A binder for this site on the phage antirepressor N-terminal domain-containing protein from Bacillaceae has to cover a long hydrophobic surface, built from both strands and helices, while accommodating charged side chains at either end. Burying nonpolar groups is generally favorable, but a charge taken out of water needs a partner. All the structures and outcomes here were predicted computationally, and none has been tested in the lab.

Target sequence: MTKQTIVDVPEQKVVAVEKQLVNFNGAEIMAVKANDEKIYVGVKWVCKGIGLSADQMRNERRKIQSDLVLNKGGSNLTLPTNSGIQEVLCIELNYLPLWLAKISITPNMRSNQ

Starting minibinder, 74 residues: MSLFEKIKSKEYKEKIKKDPLKTQEELEKEIKEEAKKNPDIKDPKWFYAEVLFAYAMTYLDVLLEEEEEKKKKQ

A model of the two together, with the target as the first chain:
Amino acid sequence: MTKQTIVDVPEQKVVAVEKQLVNFNGAEIMAVKANDEKIYVGVKWVCKGIGLSADQMRNERRKIQSDLVLNKGGSNLTLPTNSGIQEVLCIELNYLPLWLAKISITPNMRSNQ
Amino acid sequence: MSLFEKIKSKEYKEKIKKDPLKTQEELEKEIKEEAKKNPDIKDPKWFYAEVLFAYAMTYLDVLLEEEEEKKKKQ
């Protein structure tokens, strides 16, 4: 029996290994490649880019975490922020269109110019 | 015509309106084919990300346009 302990069981969470800011129509969105070989986008950056309020952003974060389909693409990733390295809610890039279709559209989304 | 130009077209927006899930499935296949045949694509994962993000932004435009039309019917 090797000296490897139960602590050597894979503890690895999904973490960002490479990041890129993506510009689209003036919005900057954080995209990351994770250690699971998938591409994720930061939920807060998407919400800010489409003009959601803080309350709307909170609702969308809860929806991603509770929806039976969306939660399969949701993950908290460790990302650098202005306040240091923090866990940030992300969604797999291929789930982004589905999430956008489920967003409650409001008048303030048209005024993010 | 590049995939980026195709995705931004009015014709593609109409395709999204009809069947967004099928349109995305087809696009993902096109991305894989383009990454295989185009030697200028150095990082297929980032190419996939760039194209699919462009698709998501076009899809958002479609959703916003459809919501604007709903308000007019009020």
């Amino acid at each position: 029996m090797t000296k490897q302990t139960i602590v050597d069981v894979p503890e690895q969470k999904v973490v960002a290994v490479e990041k890129q800011l993506v510009n689209f129509n003036g919005a900057e969105i954080m995209a990351v490649k994770a250690n699971d070989e998938k591409i994720y986008v930061g939920v807060k950056w998407v919400c800010k880019g489409i003009g959601l309020s803080a309350d709307q952003m909170r609702n969308e974060r809860r929806k991603i975490q509770s929806d039976l389909v969306l939660n399969k693409g949701g993950s908290n990733l460790t990302l650098p922020t202005n306040s240091g390295i923090q866990e940030v809610l992300c969604i797999e890039l291929n789930y982004l269109p589905l999430w956008l279709a489920k967003i409650s559209i409001t008048p303030n989304m048209r005024s993010n110019q | 015509m590049s995939l980026f130009e195709k995705i931004k077209s009015k014709e593609y927006k109409e395709k999204i309106k009809k069947d967004p899930l099928k349109t995305q499935e087809e696009l993902e296949k096109e991305i894989k084919e383009e990454a295989k045949k185009n030697p200028d694509i150095k990082d297929p994962k980032w190419f996939y990300a760039e194209v699919l993000f462009a698709y998501a932004m076009t899809y958002l435009d479609v959703l916003l346009e459809e919501e604007e039309e709903k308000k007019k019917k009020q």

The starting binder made most of its contacts through its fourth helix. Near the beginning of that helix, Trp46 lay across the target's strands and hydrogen-bonded to target Glu18. In the middle, binder Phe53 met the target's Val22, Phe24, Ile29 and Leu96, and farther along, binder Leu64 and Glu67 reached the target loop containing Ile105. This sequence was the first working design, meaning the best so far, on which each variant was built and against which it was judged. Edits always refer to binder residues.

With Gln24→Phe + Leu64→Asp, predicted affinity fell. Gln24, in the binder's third helix, had hydrogen-bonded to the backbone of target Asn94, and Leu64 had rested against target Ile105 and Met109. Phenylalanine cannot make that bond, and aspartate brings a charge to a nonpolar patch. Either could have hurt, but the variant had no reliable binding pose in which to check.

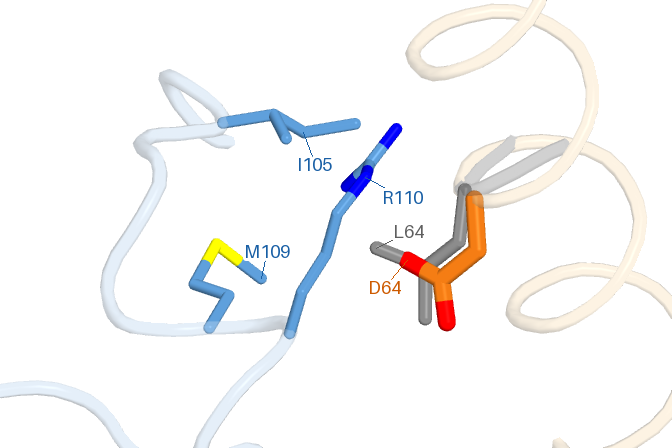
Leu64→Asp laid onto the working design's pose, with the old side chain gray, the new one orange, and target Ile105, Met109 and Arg110 blue. The close-ups each come from a single predicted structure, whose polar contacts are dashed; a bond that most other predictions lack is treated as absent in the text.

Gln24→Phe + Leu64→Phe + Lys71→Tyr lowered predicted affinity and left the binder's placement uncertain. Position 64 stayed hydrophobic this time, and Lys71 had only grazed target Pro107. The loss of the Gln24 amide was again a suspect, though the added aromatic bulk could also have mattered.

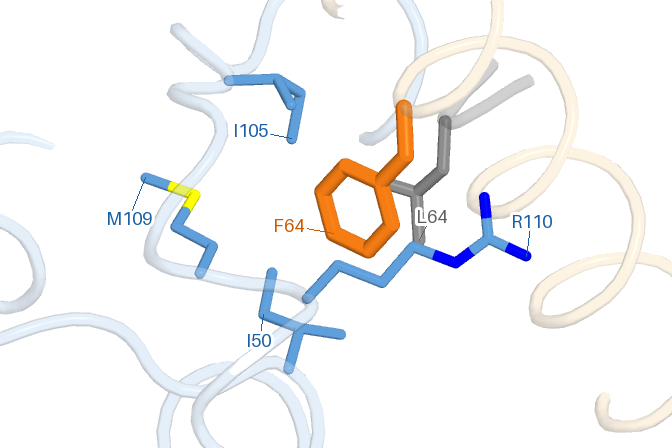
Leu64→Phe beside target Ile50, Ile105, Met109 and Arg110.

Asp43→Leu + Met57→Trp + Glu67→Asp left predicted affinity about the same, so the edits were not kept. Removing Asp43 cost a salt bridge to target Lys33 but also took a negative charge away from target Glu18. Trp57 retained methionine's contact with target Phe24 and reached the target's Asn25, Ile29 and Ile50, while Asp67 still touched target Ile105. Nearby, binder Lys45 switched to a salt bridge with target Glu18, and binder Trp46 moved its hydrogen bond to target Gln20. Gains and losses may have cancelled.

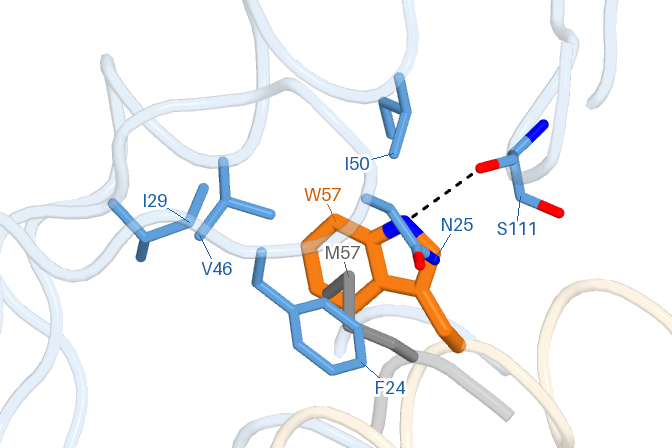
Met57→Trp among target residues including Phe24, Asn25, Ile29 and Ile50.

After Gln24→Val + Asp43→Gln, predicted affinity fell. The complex could not be modelled with confidence, but the chemistry suggests a reason. Valine has no side-chain group to bond with the backbone of target Asn94, and neutral glutamine cannot form a salt bridge with target Lys33.

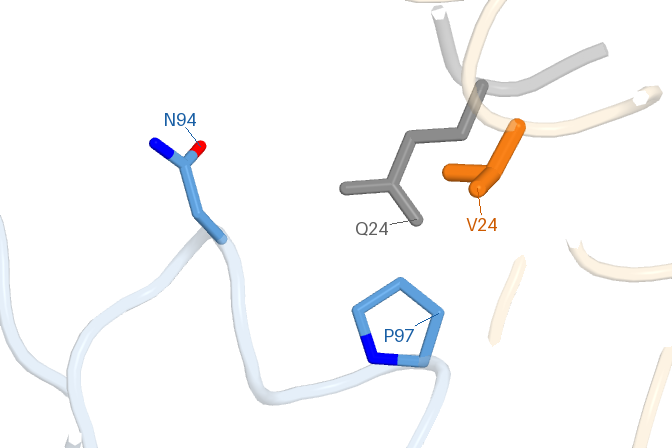
Gln24→Val near target Asn94 and Pro97.

Glu50→Lys + Tyr59→Pro + Lys71→Gly brought a fall in predicted affinity, with no dependable pose. Of the three original residues, only Tyr59 had made substantial contact, against target Pro97 and Ala101. Proline in mid-helix lacks the backbone NH needed for helical hydrogen bonding, and glycine also disfavors helices, so the main binding helix may have been destabilized.

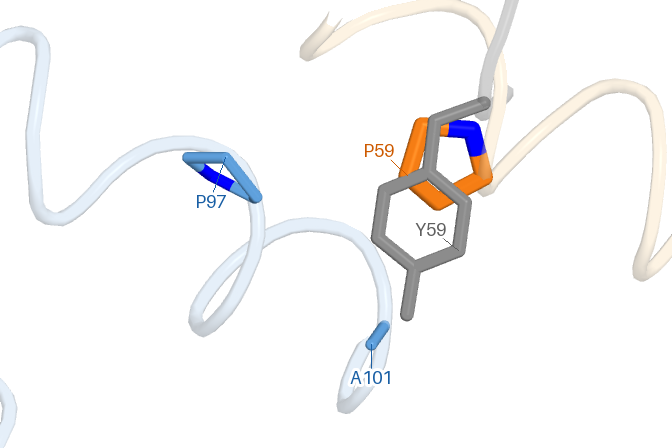
Tyr59→Pro with target Pro97 and Ala101.

For Ala49→Arg + Leu64→Ile, predicted affinity dropped. Ala49 had set its methyl group against target Ile39, where a long, charged arginine would probably be hard to fit. Isoleucine preserved the hydrophobic character facing target Ile105 and Met109 but changed the branching. With the new arrangement unresolved, neither edit could be singled out.

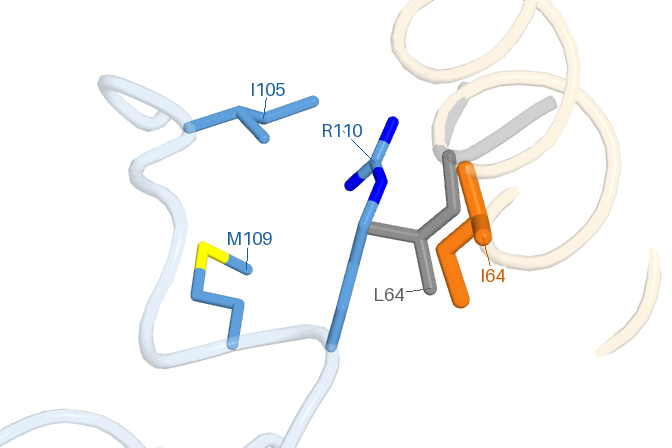
Leu64→Ile laid onto the working design's pose, near target Ile105, Met109 and Arg110.

The Glu67→Asn + Glu68→Leu variant fell in predicted affinity and could not be placed reliably. Glu67 had leaned on target Ile105, whereas Glu68 had no consistent partner. Those contacts explain little, although asparagine is a poor helix former and the edits together removed negative charge from this end of the helix.

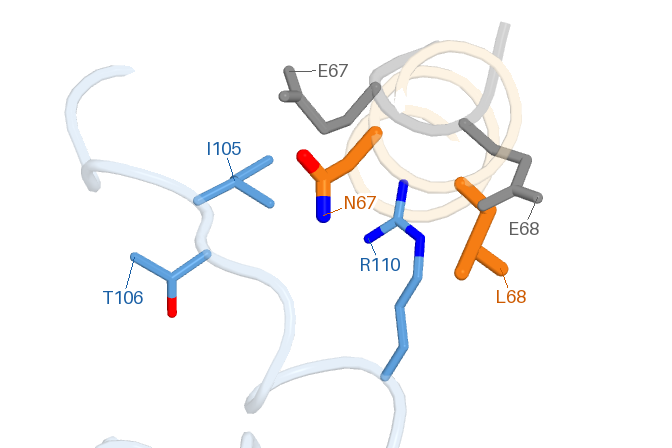
Glu67→Asn + Glu68→Leu laid onto the working design's pose, with target Ile105, Thr106 and Arg110.

Tyr48→His + Thr58→Tyr + Leu64→Trp sent predicted affinity down. Histidine offered a smaller, more polar ring where Tyr48 had met target Leu93, and tryptophan needed much more room than Leu64 had occupied beside target Ile105 and Met109. Thr58 had made no regular contact. Poorer packing is plausible, but no trustworthy complex emerged to confirm it.

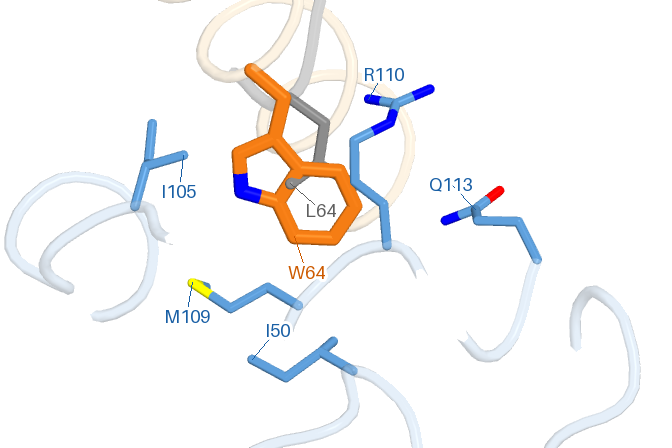
Leu64→Trp with target Ile50, Ile105, Met109, Arg110 and Gln113.

With Gln24→Ile + Ala56→Tyr, predicted affinity fell, and the binding geometry became uncertain. Ala56 had sat against target Leu96 in the middle of the interface, so a tyrosine ring might have held the two surfaces apart. Isoleucine also gave up the ability to hydrogen-bond to target Asn94.

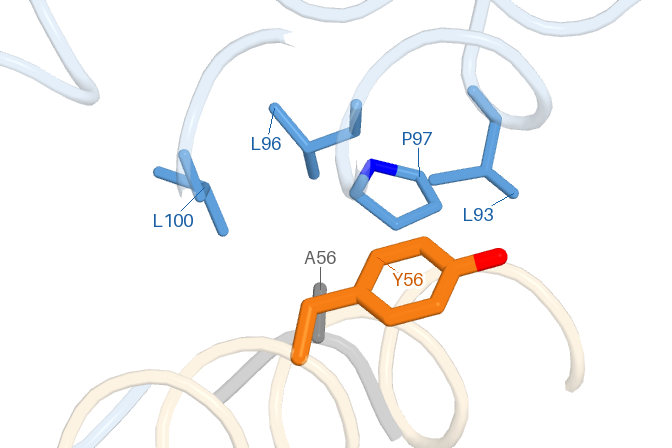
Ala56→Tyr among target Leu93, Leu96, Pro97 and Leu100.

Glu50→Phe + Leu64→Phe reduced predicted affinity and yielded no convincing pose. Glu50 had lacked a stable target contact, while Leu64 already had nonpolar partners in target Ile105 and Met109. Extra hydrophobic area was not enough here, perhaps because the rigid rings did not match the surface.

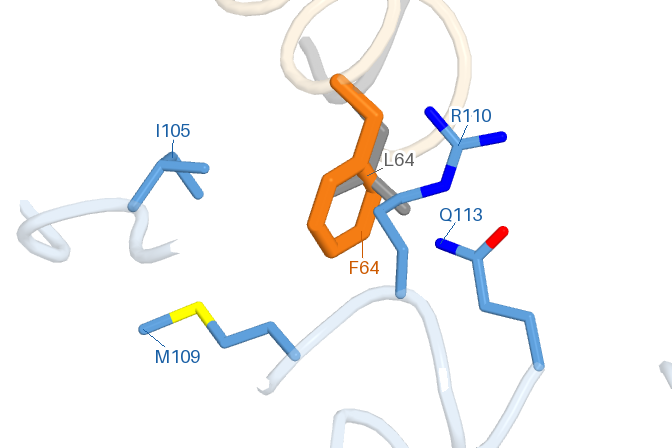
Leu64→Phe near target Ile105, Met109, Arg110 and Gln113.

Gln24→Tyr + Leu64→Ala also made predicted affinity fall, with the pose in doubt. Alanine is probably too short to fill leucine's place against target Ile105 and Met109. Tyrosine can donate a hydrogen bond, but its hydroxyl lies farther out than the glutamine amide that had reached target Asn94.

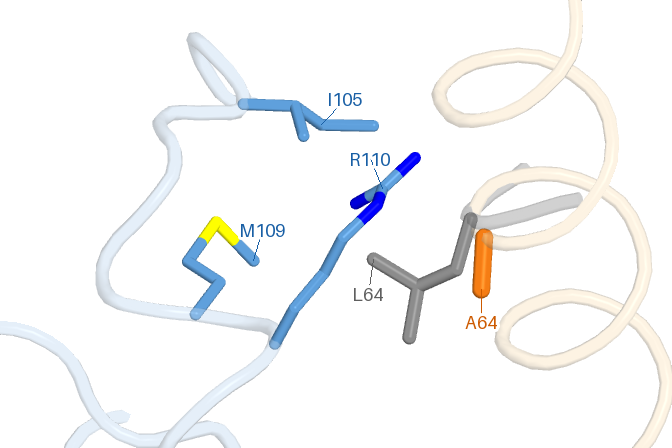
Leu64→Ala laid onto the working design's pose, beside target Ile105, Met109 and Arg110.

With Glu28→Pro + Leu64→Gln, predicted affinity was essentially unchanged, and the working design stayed as it was. Pro28 lost a marginal contact with target Asn94, and Gln64 only brushed target Met109 and Arg110 in place of leucine's closer packing. Among other shifts, binder Tyr48 gained a hydrogen bond to target Asn94 and binder Gln24 met target Pro97, while binder Ala49 left target Ile39. The gains may have compensated, and leucine at 64 was evidently not indispensable.

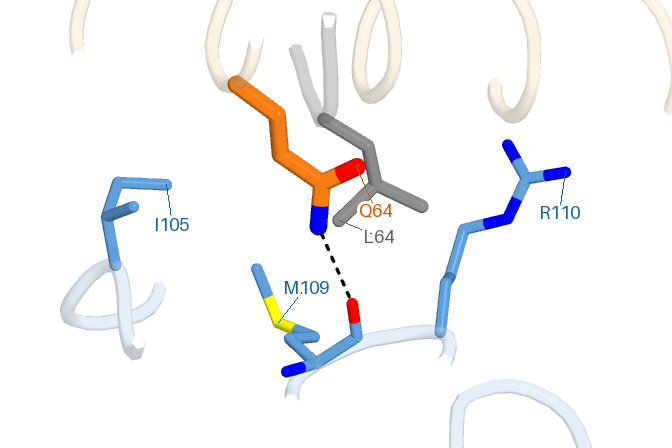
Leu64→Gln with target Ile105, Met109 and Arg110.

Gln24→Ser + Ala56→Trp + Met57→Trp lowered predicted affinity, leaving no well-defined complex. Trp57 had been tolerated in an earlier combination, which points tentatively to the other edits. Serine may have been too short to reach the backbone of target Asn94, and tryptophan at 56 too large to sit against target Leu96.

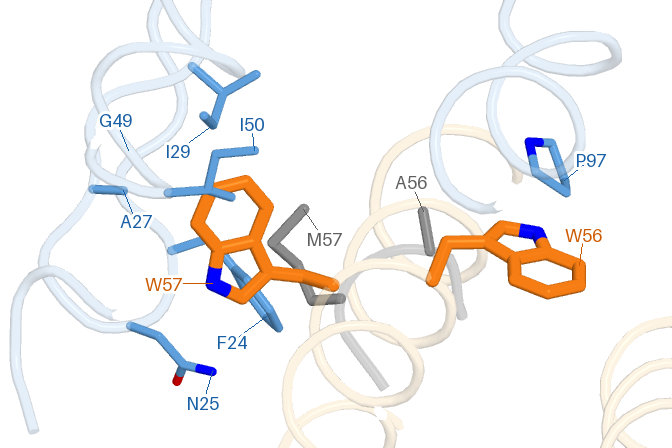
Met57→Trp + Ala56→Trp among target residues including Phe24, Asn25, Ile29, Ile50 and Pro97.

With Lys45→Ser + Tyr59→Met, predicted affinity rose sharply, and this became the working design. Lys45 had hydrogen-bonded to the backbone of target Glu37 but also lay against target Lys33, a like charge. Ser45 only skimmed those residues and target Ile39. Met59 made light contact with target Pro97, where tyrosine had covered both Pro97 and Ala101. Elsewhere, binder Ala56 gained target Phe24 as a neighbor, and binder Leu64 gained target Ser111. Lighter contacts at both edited positions do not readily explain so large a rise. Relief of lysine–lysine repulsion is a reasonable guess, but neither edit was tried alone.

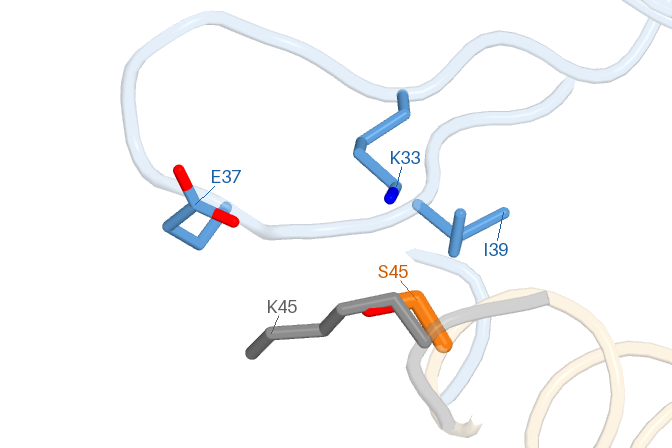
Lys45→Ser beside target Lys33, Glu37 and Ile39.

Ser45→Leu + Ala56→Ser raised predicted affinity, and both edits were carried forward. Leu45 settled against target Lys33, Glu37 and Ile39, which serine had hardly reached. Lysine and glutamate have hydrocarbon stems beneath their charged tips, so leucine could plausibly use that surface without bringing back a positive charge. Ser56 kept alanine's contacts with target Phe24 and Leu96. The rise came even though binder Asp43 lost its salt bridge to target Lys33 in this model.

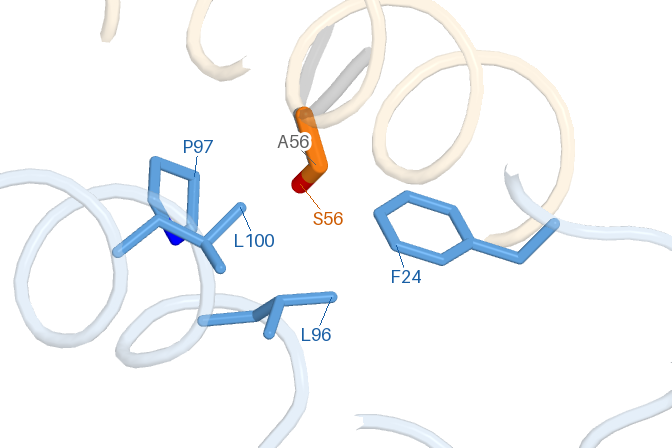
Ala56→Ser among target Phe24, Leu96, Pro97 and Leu100.

After Ile41→Asn + Ser56→Ala + Glu67→Leu, predicted affinity fell. The contacts did not show why: position 41 still had no steady partner, position 56 still met target Phe24 and Leu96, and position 67 still met target Ile105. Binder Leu60 even gained contact with target Phe24. The result fits a preference for serine at 56, but could equally reflect a changed binder loop or the lost charge at 67.

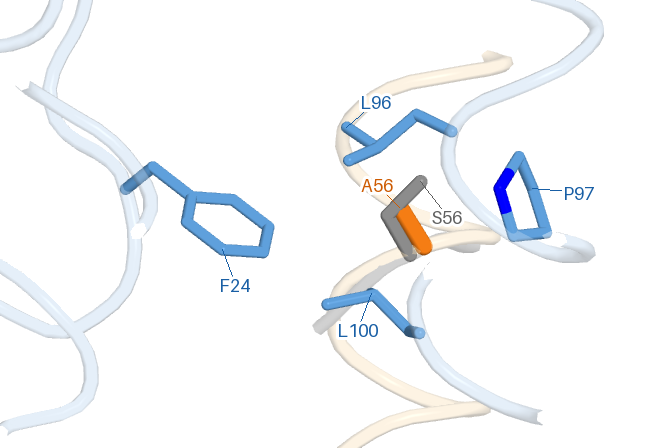
Ser56→Ala with target Phe24, Leu96, Pro97 and Leu100.

Thr58→Ser + Met59→Tyr + Glu65→Asp produced a rise in predicted affinity and a new working design. The restored Tyr59 lay firmly against target Pro97 and Ala101, which methionine had touched only lightly. Asp65 formed a salt bridge with target Arg110, whereas the longer glutamate had found no lasting partner. Binder Asp61 paired with the same arginine, and binder Leu60 and Leu64 picked up target Phe24 and Pro107, respectively, although binder Gln24 slipped off target Pro97. Position 58 stayed out of steady contact. Charge pairing and better packing are both credible causes, and their shares cannot be separated.

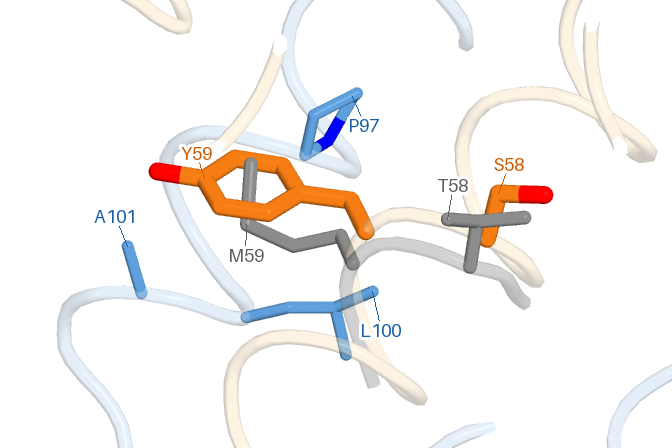
Met59→Tyr + Thr58→Ser with target Pro97, Leu100 and Ala101.

With Phe4→Lys + Phe53→Ile, predicted affinity fell steeply. Phe53 had spanned the target's strand residues Val22, Ile29, Ala31 and Val41 and its helical residues Leu93 and Leu96. Of these, isoleucine kept only Val22, Ile29 and Val41. The binder also lost the Gln24 hydrogen bond and some packing by Leu45 and Ser56, despite gains that included a hydrogen bond from its Lys8 to target Asn25. An underfilled pocket is a likely explanation. However, Lys4, which just grazed target Asn23, might also have disturbed the binder's own fold.

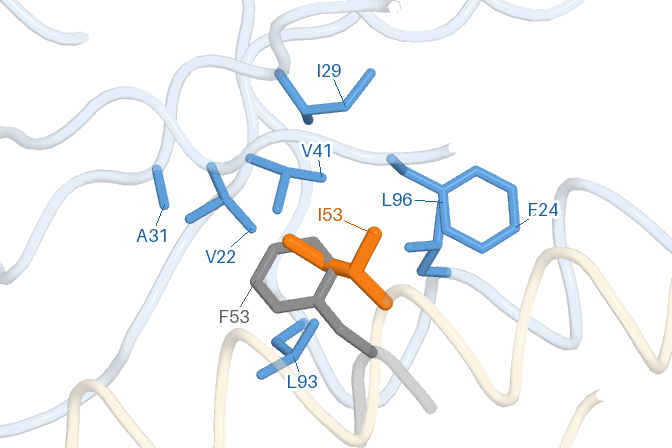
Phe53→Ile among target Val22, Phe24, Ile29, Ala31, Val41, Leu93 and Leu96.

Ala49→Ile + Glu67→Gln caused a large fall in predicted affinity, and the binder no longer docked reliably. Ala49 had fitted against target Ile39, and Glu67 against target Ile105 and Pro107. As with arginine earlier, a larger side chain at 49 may have crowded the interface. Glutamine is close to glutamate in shape, but losing the charge could have contributed too.

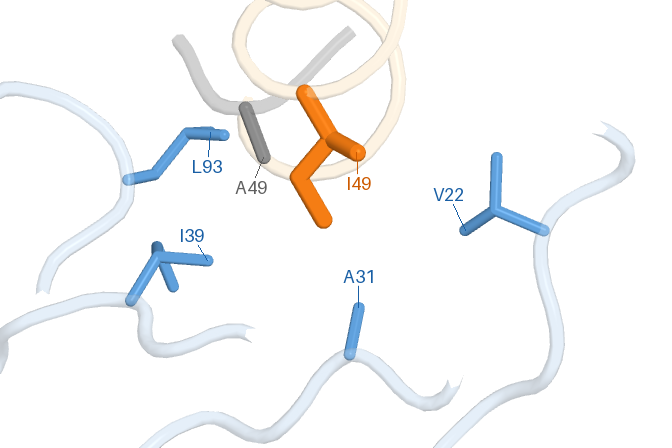
Ala49→Ile near target Val22, Ala31, Ile39 and Leu93.

The best design overall was the one reached with Thr58→Ser + Met59→Tyr + Glu65→Asp. Its net difference from the start was Lys45→Leu + Ala56→Ser + Thr58→Ser + Glu65→Asp, and its predicted affinity was far higher. In its confidently modelled interface, binder Glu68 also paired with target Arg110, and the salt bridge from binder Asp43 to target Lys33 was present again.

Final sequence: MSLFEKIKSKEYKEKIKKDPLKTQEELEKEIKEEAKKNPDIKDPLWFYAEVLFAYSMSYLDVLLDEEEEKKKKQ

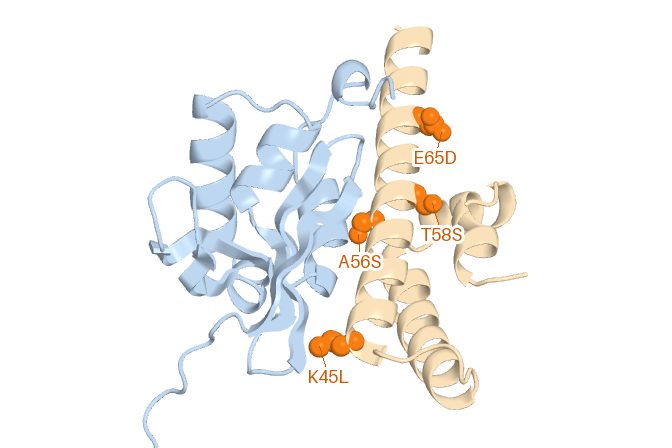
The whole final complex, with the target pale blue, the binder pale orange and the side chains that differ from the start as orange spheres.

For this target, the predictions favor a long helix with a closely fitted hydrophobic face. On the binder, that means aromatic Trp46 over the target's strands, Phe53 in the pocket between strands and helix, and Leu52, Tyr55, Met57, Leu60, Leu63 and Leu64 along the remaining surface. Tyrosine at 59 packed more fully than methionine, though both appeared in improved variants. Small residues are favored between the large ones, with alanine at 49 and serine or alanine at 56. At the edges, the predictions favor an uncharged residue such as leucine at binder position 45 beside target Lys33, glutamine at 24 for the backbone of target Asn94, and acidic residues at 61, 65 and 68 around target Arg110.

The predictions argue against enlarging binder positions 49 or 56, shrinking Phe53, replacing Gln24, putting aromatic rings at 64, removing the acid at 67, or placing proline within the binding helix. Every variant combined edits, so these preferences are inferences, best supported where the same pattern recurred alongside different companion edits.